# Substitutions in a nanobody against a nucleotidyltransferase

Target nucleotidyltransferase: MKLSKEDIQKIKTVLELSPVDKAYIFGSYARGDADMDSDIDILLELDYSQHIGLAFVKIKNDLEDILKKPVDLLTEKSISKHISSFIKSDKKLIYER

Starting nanobody, numbered sequentially rather than by an antibody scheme: QVQLQESGGGLVQAGSSLRLACAATGSDYILLITGWYRQAPGKQRGMVAIIVGKSTIKYADSVKGRFTISRDNAKNTVYLQMNSLKPEDTATYYCHAVLFGIGSDYFGDYDYWGQGTQVTVSS

A model of the two together, with the target as the first chain:
Amino acid sequence: MKLSKEDIQKIKTVLELSPVDKAYIFGSYARGDADMDSDIDILLELDYSQHIGLAFVKIKNDLEDILKKPVDLLTEKSISKHISSFIKSDKKLIYER
Amino acid sequence: QVQLQESGGGLVQAGSSLRLACAATGSDYILLITGWYRQAPGKQRGMVAIIVGKSTIKYADSVKGRFTISRDNAKNTVYLQMNSLKPEDTATYYCHAVLFGIGSDYFGDYDYWGQGTQVTVSS
């Protein structure tokens, strides 16, 4: 199972209003082997030149509301030293400001 | 501030099973990634299994088919079910959590390690 073009457009609509430079999908939805119980995995490159505040929480909530599925958000900063090779092989760019 | 509390290690015979648990304490964070790493004497700490959310999982090749990672978000607890244990699985097992802090005093990206729990598998 993969994200539809409509789902990707919904994601873009949320992210356009947010302090996000780029977004990628990864995990089962990026590989195409997701099932009905799979979370949508999204990696964000945040624009730290803006006030982030609670925007991370708002992005997560807005995405879950519009997609009607659980969303797992990561930040590029949090993954760079621990798991980046695992995610780099799967990730697909879906948004760039 | 977050602390990780591991449990479930011990001494077992080859072929046995163990279940490790790692509970994350505190509040005002979102858990992003949790995982288990292990370190045998004289070796570097290596990834065993990591989980994002409930279903995005990666295993080390040496444990695929034998170990299962899972996460209970209601309890902020990650588990490692270890089946068909081998002497080569003997190591200190460390819980690792990557999180986004949302509290007024700790906002942004953080990671934490547990103290480790010993798993010893005798032949």
């Amino acid at each position: 199972m993969k994200l539809s073009k409509e789902d990707i457009q919904k994601i873009k609509t949320v992210l356009e209003l947010s302090p996000v430079d780029k977004a990628y999908i990864f995990g089962s939805y990026a590989r195409g082997d997701a099932d009905m119980d799979s979370d949508i995995d999204i990696l964000l490159e945040l624009d730290y030149s803006q006030h982030i505040g609670l925007a991370f929480v708002k992005i997560k909530n807005d995405l879950e509301d519009i997609l009607k599925k659980p969303v797992d958000l990561l930040t590029e900063k949090s993954i760079s030293k621990h798991i980046s090779s695992f995610i780099k092989s799967d990730k697909k760019l879906i948004y760039e400001r | 501030q977050v602390q990780l509390q591991e449990s479930g290690g011990g001494l077992v015979q080859a072929g046995s099973s163990l279940r490790l648990a790692c509970a994350a304490t505190g509040s005002d964070y979102i858990l992003l990634i949790t995982g288990w790493y292990r370190q045998a004497p004289g070796k570097q700490r290596g990834m065993v299994a990591i989980i994002v959310g409930k279903s995005t999982i990666k295993y080390a090749d040496s444990v695929k088919g034998r170990f299962t990672i899972s996460r209970d978000n209601a309890k902020n607890t990650v588990y490692l079910q270890m089946n068909s244990l081998k002497p080569e699985d003997t190591a200190t097992y460390y819980c690792h959590a990557v999180l986004f802090g949302i509290g007024s005093d700790y906002f942004g990206d953080y990671d934490y390690w547990g103290q480790g729990t010993q798993v010893t598998v005798s032949s």

Every structure and binding outcome here comes from computation, not experiment.

## p.Leu32Thr + p.Lys58Arg

The binder's Leu32, in CDR1, rests on target Phe56 and Leu74, while its Lys58, in CDR2, lies against target Phe86. Is predicted binding lower or higher after p.Leu32Thr + p.Lys58Arg?

Result: Lower. No reliable bound arrangement emerges. The shorter threonine may lose hydrophobic contact, but the two effects cannot be separated.

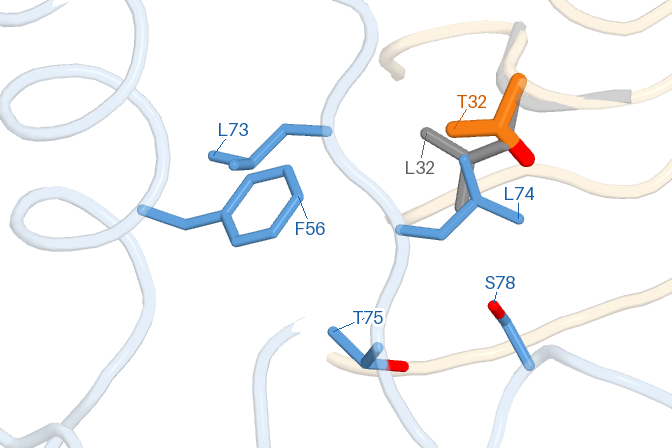
p.Leu32Thr near target Phe56, Leu74 and Ser78, with the old side chain gray, the new one orange and target residues blue. Each close-up shows one of several predicted models, with close polar atoms joined by dashes; some don't hold up in repeat predictions, and the text doesn't count them.

## p.Ile33His + p.Lys58Phe

Binder Ile33, in CDR1, touches target Leu74 and Ile83, and binder Lys58 meets target Phe86. Would you expect p.Ile33His + p.Lys58Phe to make a stronger or weaker binder?

Result: Stronger in the prediction, so this becomes the best design so far. His33 keeps the contact with target Ile83 and hydrogen-bonds to the backbone of target Ser78. Phe58 covers target Ile83 and Phe86, a greasy patch that plausibly suits a ring better than a charge. Either substitution could be responsible.

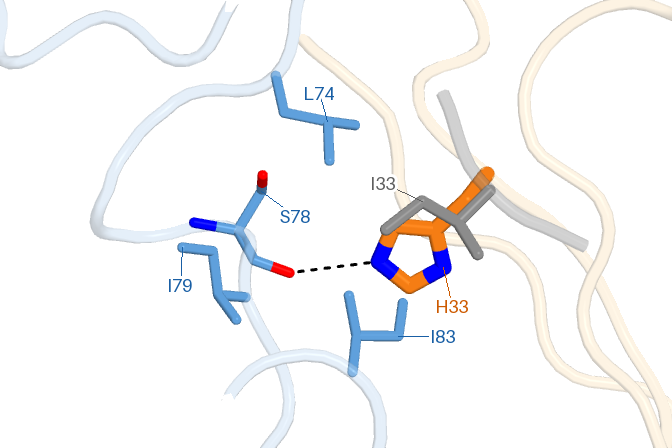
p.Ile33His near target Leu74, Ser78 and Ile83.

## p.Asp105Tyr

Binder Asp105, in CDR3, has no lasting contact with the target. Does p.Asp105Tyr lose or gain predicted affinity relative to the best design so far?

Result: It loses affinity. Tyrosine finds no partner either, while binder Ser55 loses its hydrogen bond to target Asp39 and binder Phe107 leaves target Ile52. The effect may be indirect, through loop shape.

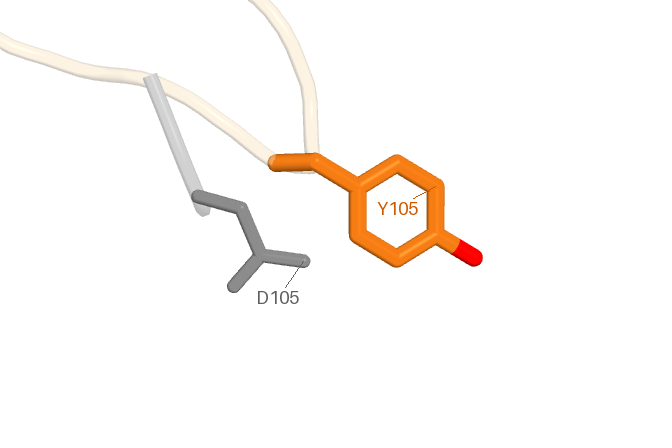
p.Asp105Tyr, with no target residue near enough to draw.

## p.Gly53Leu

Binder Gly53, in CDR2, only grazes target Asp39 and Asp72. Does p.Gly53Leu retain, exceed or fall short of the modelled binding of the best design so far?

Result: It falls far short, with no dependable placement on the target. With its present neighbors, the loop may be unable to accommodate a side chain here.

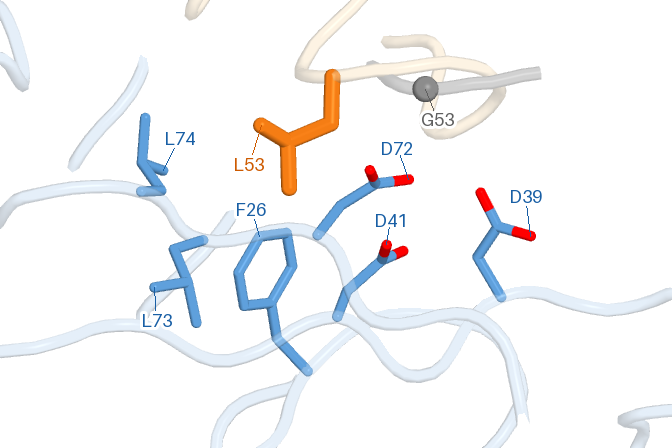
p.Gly53Leu near target Phe26, Asp39, Asp72 and Leu74.

## p.Ile102Pro

In CDR3, binder Ile102 leans on target Val57. Is computed binding lower or higher after p.Ile102Pro?

Result: Much lower, and the complex becomes uncertain. Proline restricts the backbone and removes an amide hydrogen, which could distort the loop.

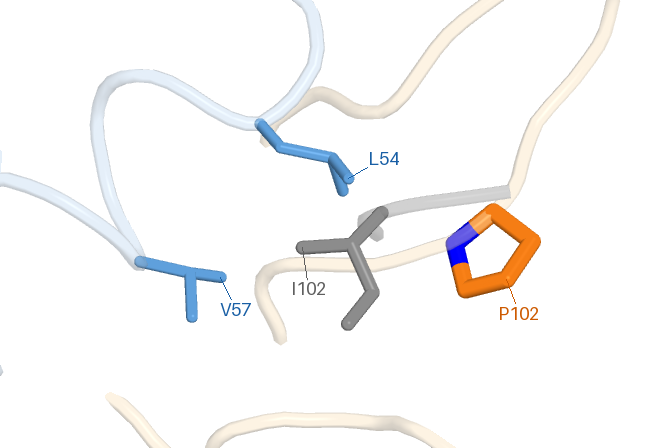
p.Ile102Pro beside target Leu54 and Val57.

## p.Asp109Arg

Binder Asp109, in CDR3, hydrogen-bonds to target Tyr48 and Thr75 and sits against target Lys77. Would p.Asp109Arg give a stronger or weaker predicted binder?

Result: Far weaker, without a credible bound model. A long, positive side chain next to the target's lysine probably brings repulsion and crowding.

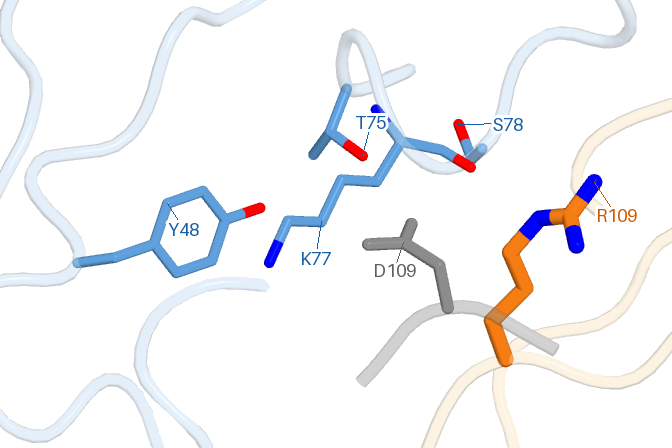
p.Asp109Arg near target Tyr48, Thr75 and Lys77.

## p.Tyr59Lys

Binder Tyr59, in CDR2, just brushes target Phe86. Is p.Tyr59Lys predicted to lose or gain affinity?

Result: Neither, and tyrosine stays. Lysine makes equally marginal contact, suggesting that this position contributes little.

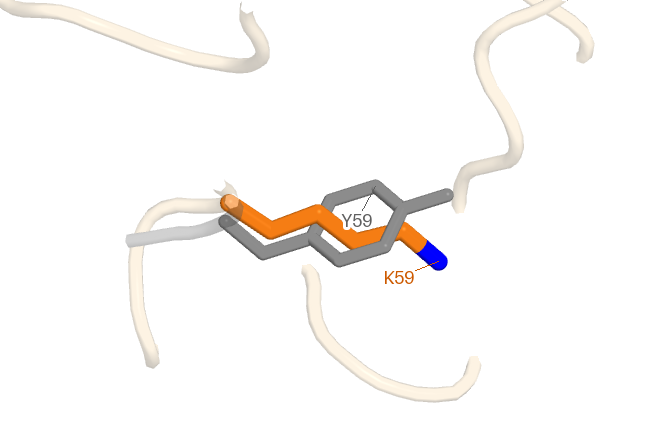
p.Tyr59Lys, with no target residue within drawing range.

## p.Phe100Leu

Binder Phe100, in CDR3, nestles against target Leu46, Ile52, Phe56 and Thr75. Does p.Phe100Leu retain, exceed or fall short of the predicted binding of the best design so far?

Result: It falls far short, and no trustworthy complex emerges. This version of the interface may depend on the ring's reach across the hydrophobic patch.

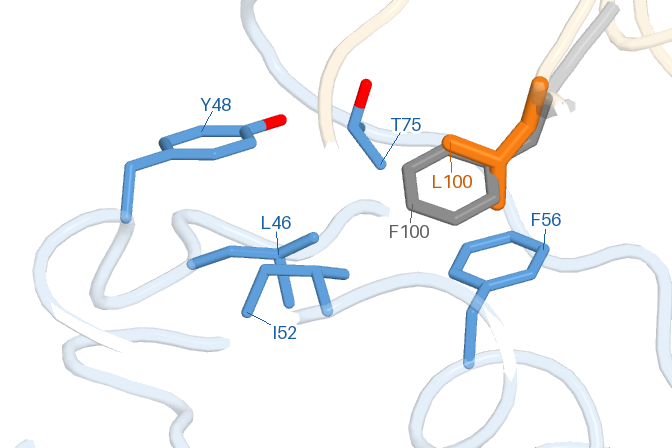
p.Phe100Leu among target Leu46, Ile52, Phe56 and Thr75.

## p.Tyr59Gln

Binder Tyr59 lies at the fringe of target Phe86. Is modelled binding lower or higher after p.Tyr59Gln?

Result: Essentially the same, so the substitution is not kept. Glutamine scarcely reaches the target, and binder Phe107 leaves target Ile52 at no evident cost. Position 59 appears to tolerate aromatic, charged and neutral polar residues alike.

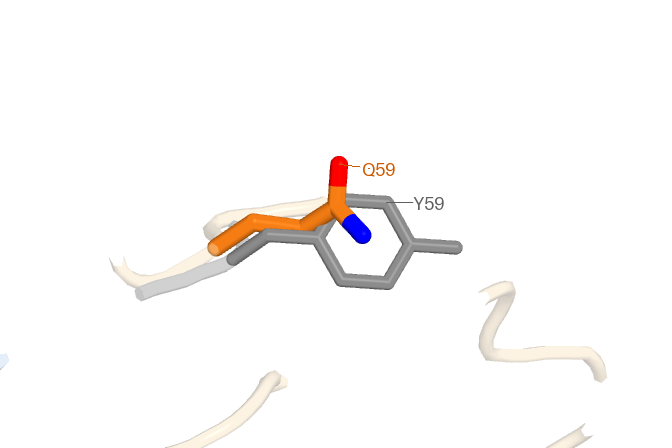
p.Tyr59Gln, with no target residue close enough to show.

## p.Ile102Tyr

Binder Ile102 contacts Val57 on a target helix. Would you expect a stronger or weaker binder with p.Ile102Tyr?

Result: Neither; the prediction is comparable, and isoleucine stays. Tyrosine reaches target Leu54 as well as Val57, and binder His33 picks up target Leu74, but binder Phe100 loses target Leu46. These shifts may cancel out.

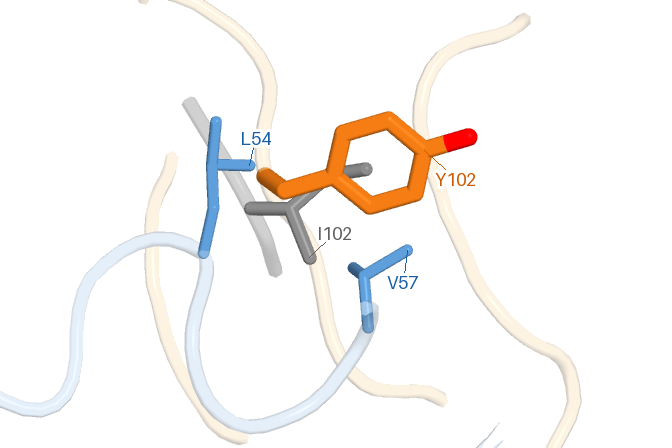
p.Ile102Tyr beside target Leu54 and Val57.

## p.Phe58Met

Binder Phe58 covers target Ile83 and Phe86. Does p.Phe58Met lose or gain computed affinity?

Result: It loses affinity. Methionine keeps target Phe86 but trades Ile83 for Ile87, and binder Ser55 loses its bond to target Asp39. A flat, rigid ring seems to fit better than a flexible chain.

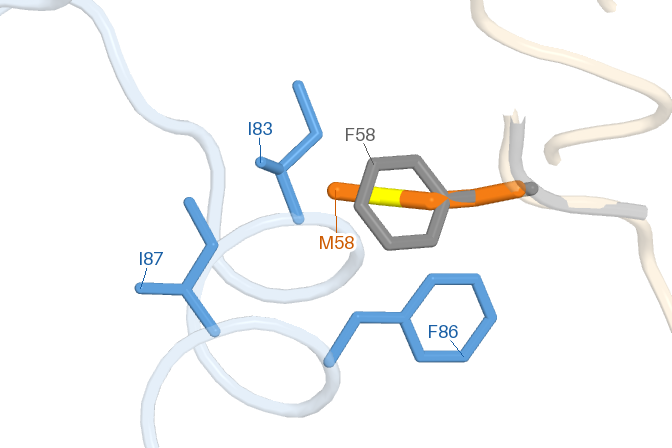
p.Phe58Met near target Ile83, Phe86 and Ile87.

## p.Leu32Gln + p.Lys54Arg + p.Thr56Asn

Binder Leu32 now touches target Phe56 and Ser78. In CDR2, binder Lys54 makes a backbone hydrogen bond to target Asp39, and binder Thr56 touches and hydrogen-bonds to target Asp41. Does p.Leu32Gln + p.Lys54Arg + p.Thr56Asn retain, exceed or fall short of the modelled binding of the best design so far?

Result: It exceeds it, and all three are carried forward. Gln32 hydrogen-bonds to target Ser78 and the backbone of target Leu73 and Thr75. Arg54 forms salt bridges with target Asp39, Glu64 and Asp72, despite the like charge of target Lys60 nearby. Asn56 keeps the bond to target Asp41. The richer polar network plausibly explains the gain, though no single substitution can be credited.

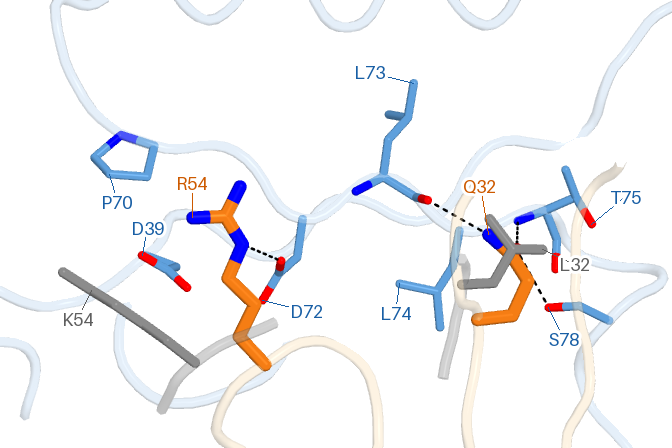
p.Leu32Gln and p.Lys54Arg near target Asp39, Asp72, Leu73, Thr75 and Ser78.

## p.Phe100Leu

In the updated design, binder Phe100 rests on target Leu46, Phe56 and Thr75. Is predicted binding lower or higher after p.Phe100Leu?

Result: Higher, and leucine is adopted. It still touches target Phe56 and Thr75. Binder Ile102 gains target Leu54 and Phe56, and binder Ser104 gains a backbone hydrogen bond to target His51, although binder Asp109 loses both its hydrogen bonds. The same substitution fared badly earlier, so the new polar anchors may let CDR3 resettle around a smaller residue.

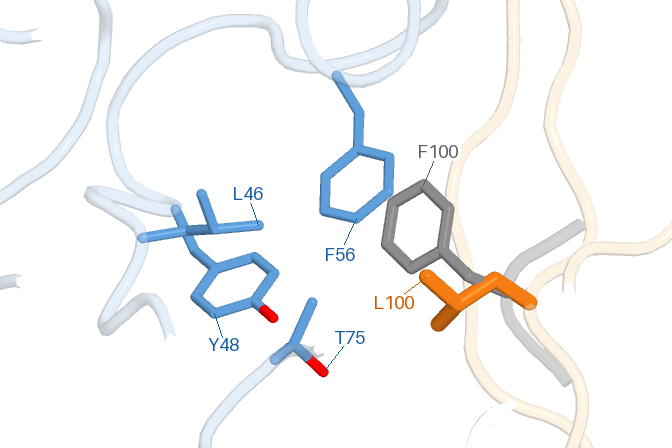
p.Phe100Leu near target Leu46, Phe56 and Thr75.

## p.Arg54Ala + p.Leu100Phe + p.Ser104Asn

Binder Arg54 pairs with target Asp39 and contacts Asp72, binder Leu100 touches target Phe56 and Thr75, and binder Ser104, in CDR3, meets target His51 and Leu54. Would p.Arg54Ala + p.Leu100Phe + p.Ser104Asn make a stronger or weaker predicted binder?

Result: Weaker. Ala54 keeps a backbone bond to target Asp72 but cannot form a salt bridge. Phe100 reaches no new partners, Asn104 has no stable contact, and binder Ile102 loses target Leu54 and Phe56. Any of these changes could contribute.

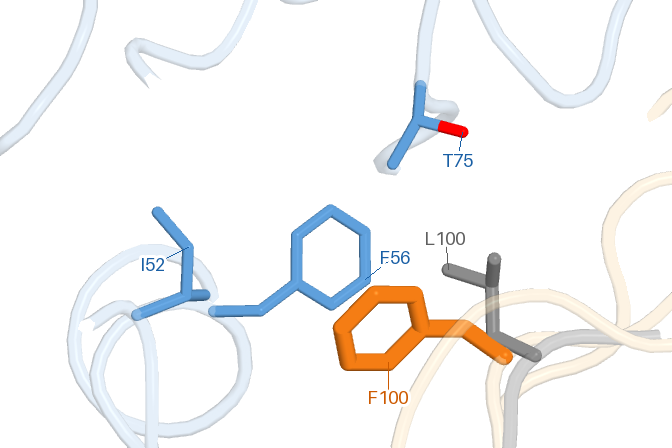
p.Leu100Phe near target Ile52, Phe56 and Thr75.

## p.Gly53Tyr

Binder Gly53 now makes glancing contact with target Asp72 and Leu74. Does p.Gly53Tyr lose or gain modelled affinity?

Result: It loses a great deal. Tyrosine presses against target Asp72, Leu73 and Leu74 and hydrogen-bonds to the Leu73 backbone. However, binder Gln32 loses its bond to target Thr75 and its packing against Ser78, and binder Val52 leaves target Phe26. The bulky ring probably displaces useful neighbors.

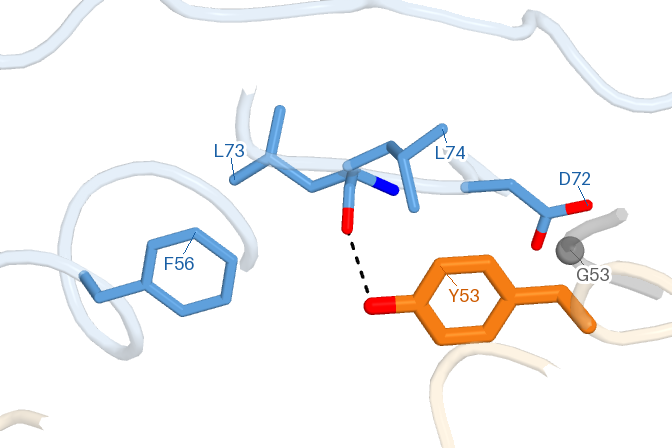
p.Gly53Tyr near target Asp72, Leu73 and Leu74.

## p.Gly53Leu

Binder Gly53 still offers no side chain to target Asp72 and Leu74. Does p.Gly53Leu retain, exceed or fall short of the predicted binding of the best design so far?

Result: It exceeds it and is kept. Leucine fits against target Phe26, Asp41, Asp72, Leu73 and Leu74. Binder Val52 gains target Leu74, and binder Arg54 swaps its backbone bond to target Asp72 for a salt bridge. Given leucine's earlier setback, the intervening substitutions seem to have made room for it, though not for tyrosine.

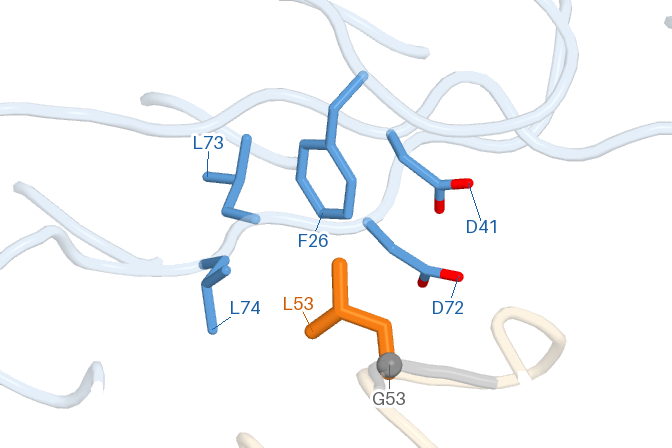
p.Gly53Leu among target Phe26, Asp41, Asp72, Leu73 and Leu74.

## The best design and what the target favors

The best design overall carries p.Leu32Gln + p.Ile33His + p.Gly53Leu + p.Lys54Arg + p.Thr56Asn + p.Lys58Phe + p.Phe100Leu. Its interface is modelled with confidence, and its predicted binding is far better than the starting nanobody's.

Final sequence: QVQLQESGGGLVQAGSSLRLACAATGSDYILQHTGWYRQAPGKQRGMVAIIVLRSNIFYADSVKGRFTISRDNAKNTVYLQMNSLKPEDTATYYCHAVLLGIGSDYFGDYDYWGQGTQVTVSS

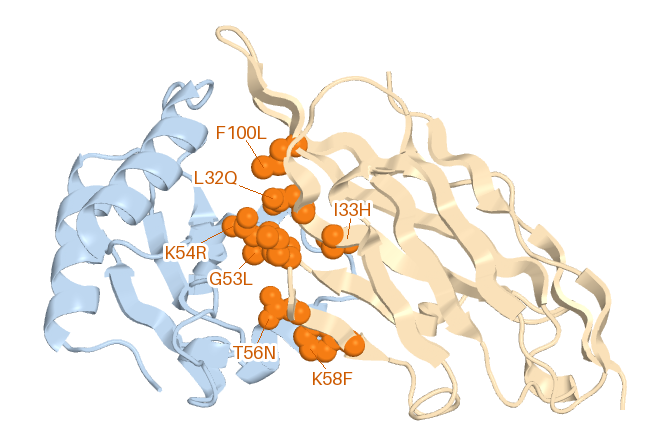
The final complex, with the target pale blue, the binder pale orange and side chains that differ from the start as orange spheres.

The predictions favor hydrophobic side chains on three target surfaces: binder Leu100, Ile102 and Phe107 around target Phe56; binder Val52 and Leu53 over target Phe26 and Leu74; and binder Ile50 with an aromatic residue at 58 near target Phe86.

They also favor polar anchors, although these arrived in groups and their individual worth is uncertain. Binder Gln32 and His33 bond to the target backbone between Leu73 and Ser78, a positive binder Arg54 faces target Asp39 and Asp72, and binder Asn56 bonds to target Asp41.

In the settings tried, the predictions disfavor tyrosine at binder positions 53 and 105, methionine at 58, proline at 102 and arginine at 109, while position 59 is permissive. Leucine at 53 and 100 is favored only in designs that already carry Gln32, Arg54 and Asn56, so a rejected substitution can merit another try once its surroundings change.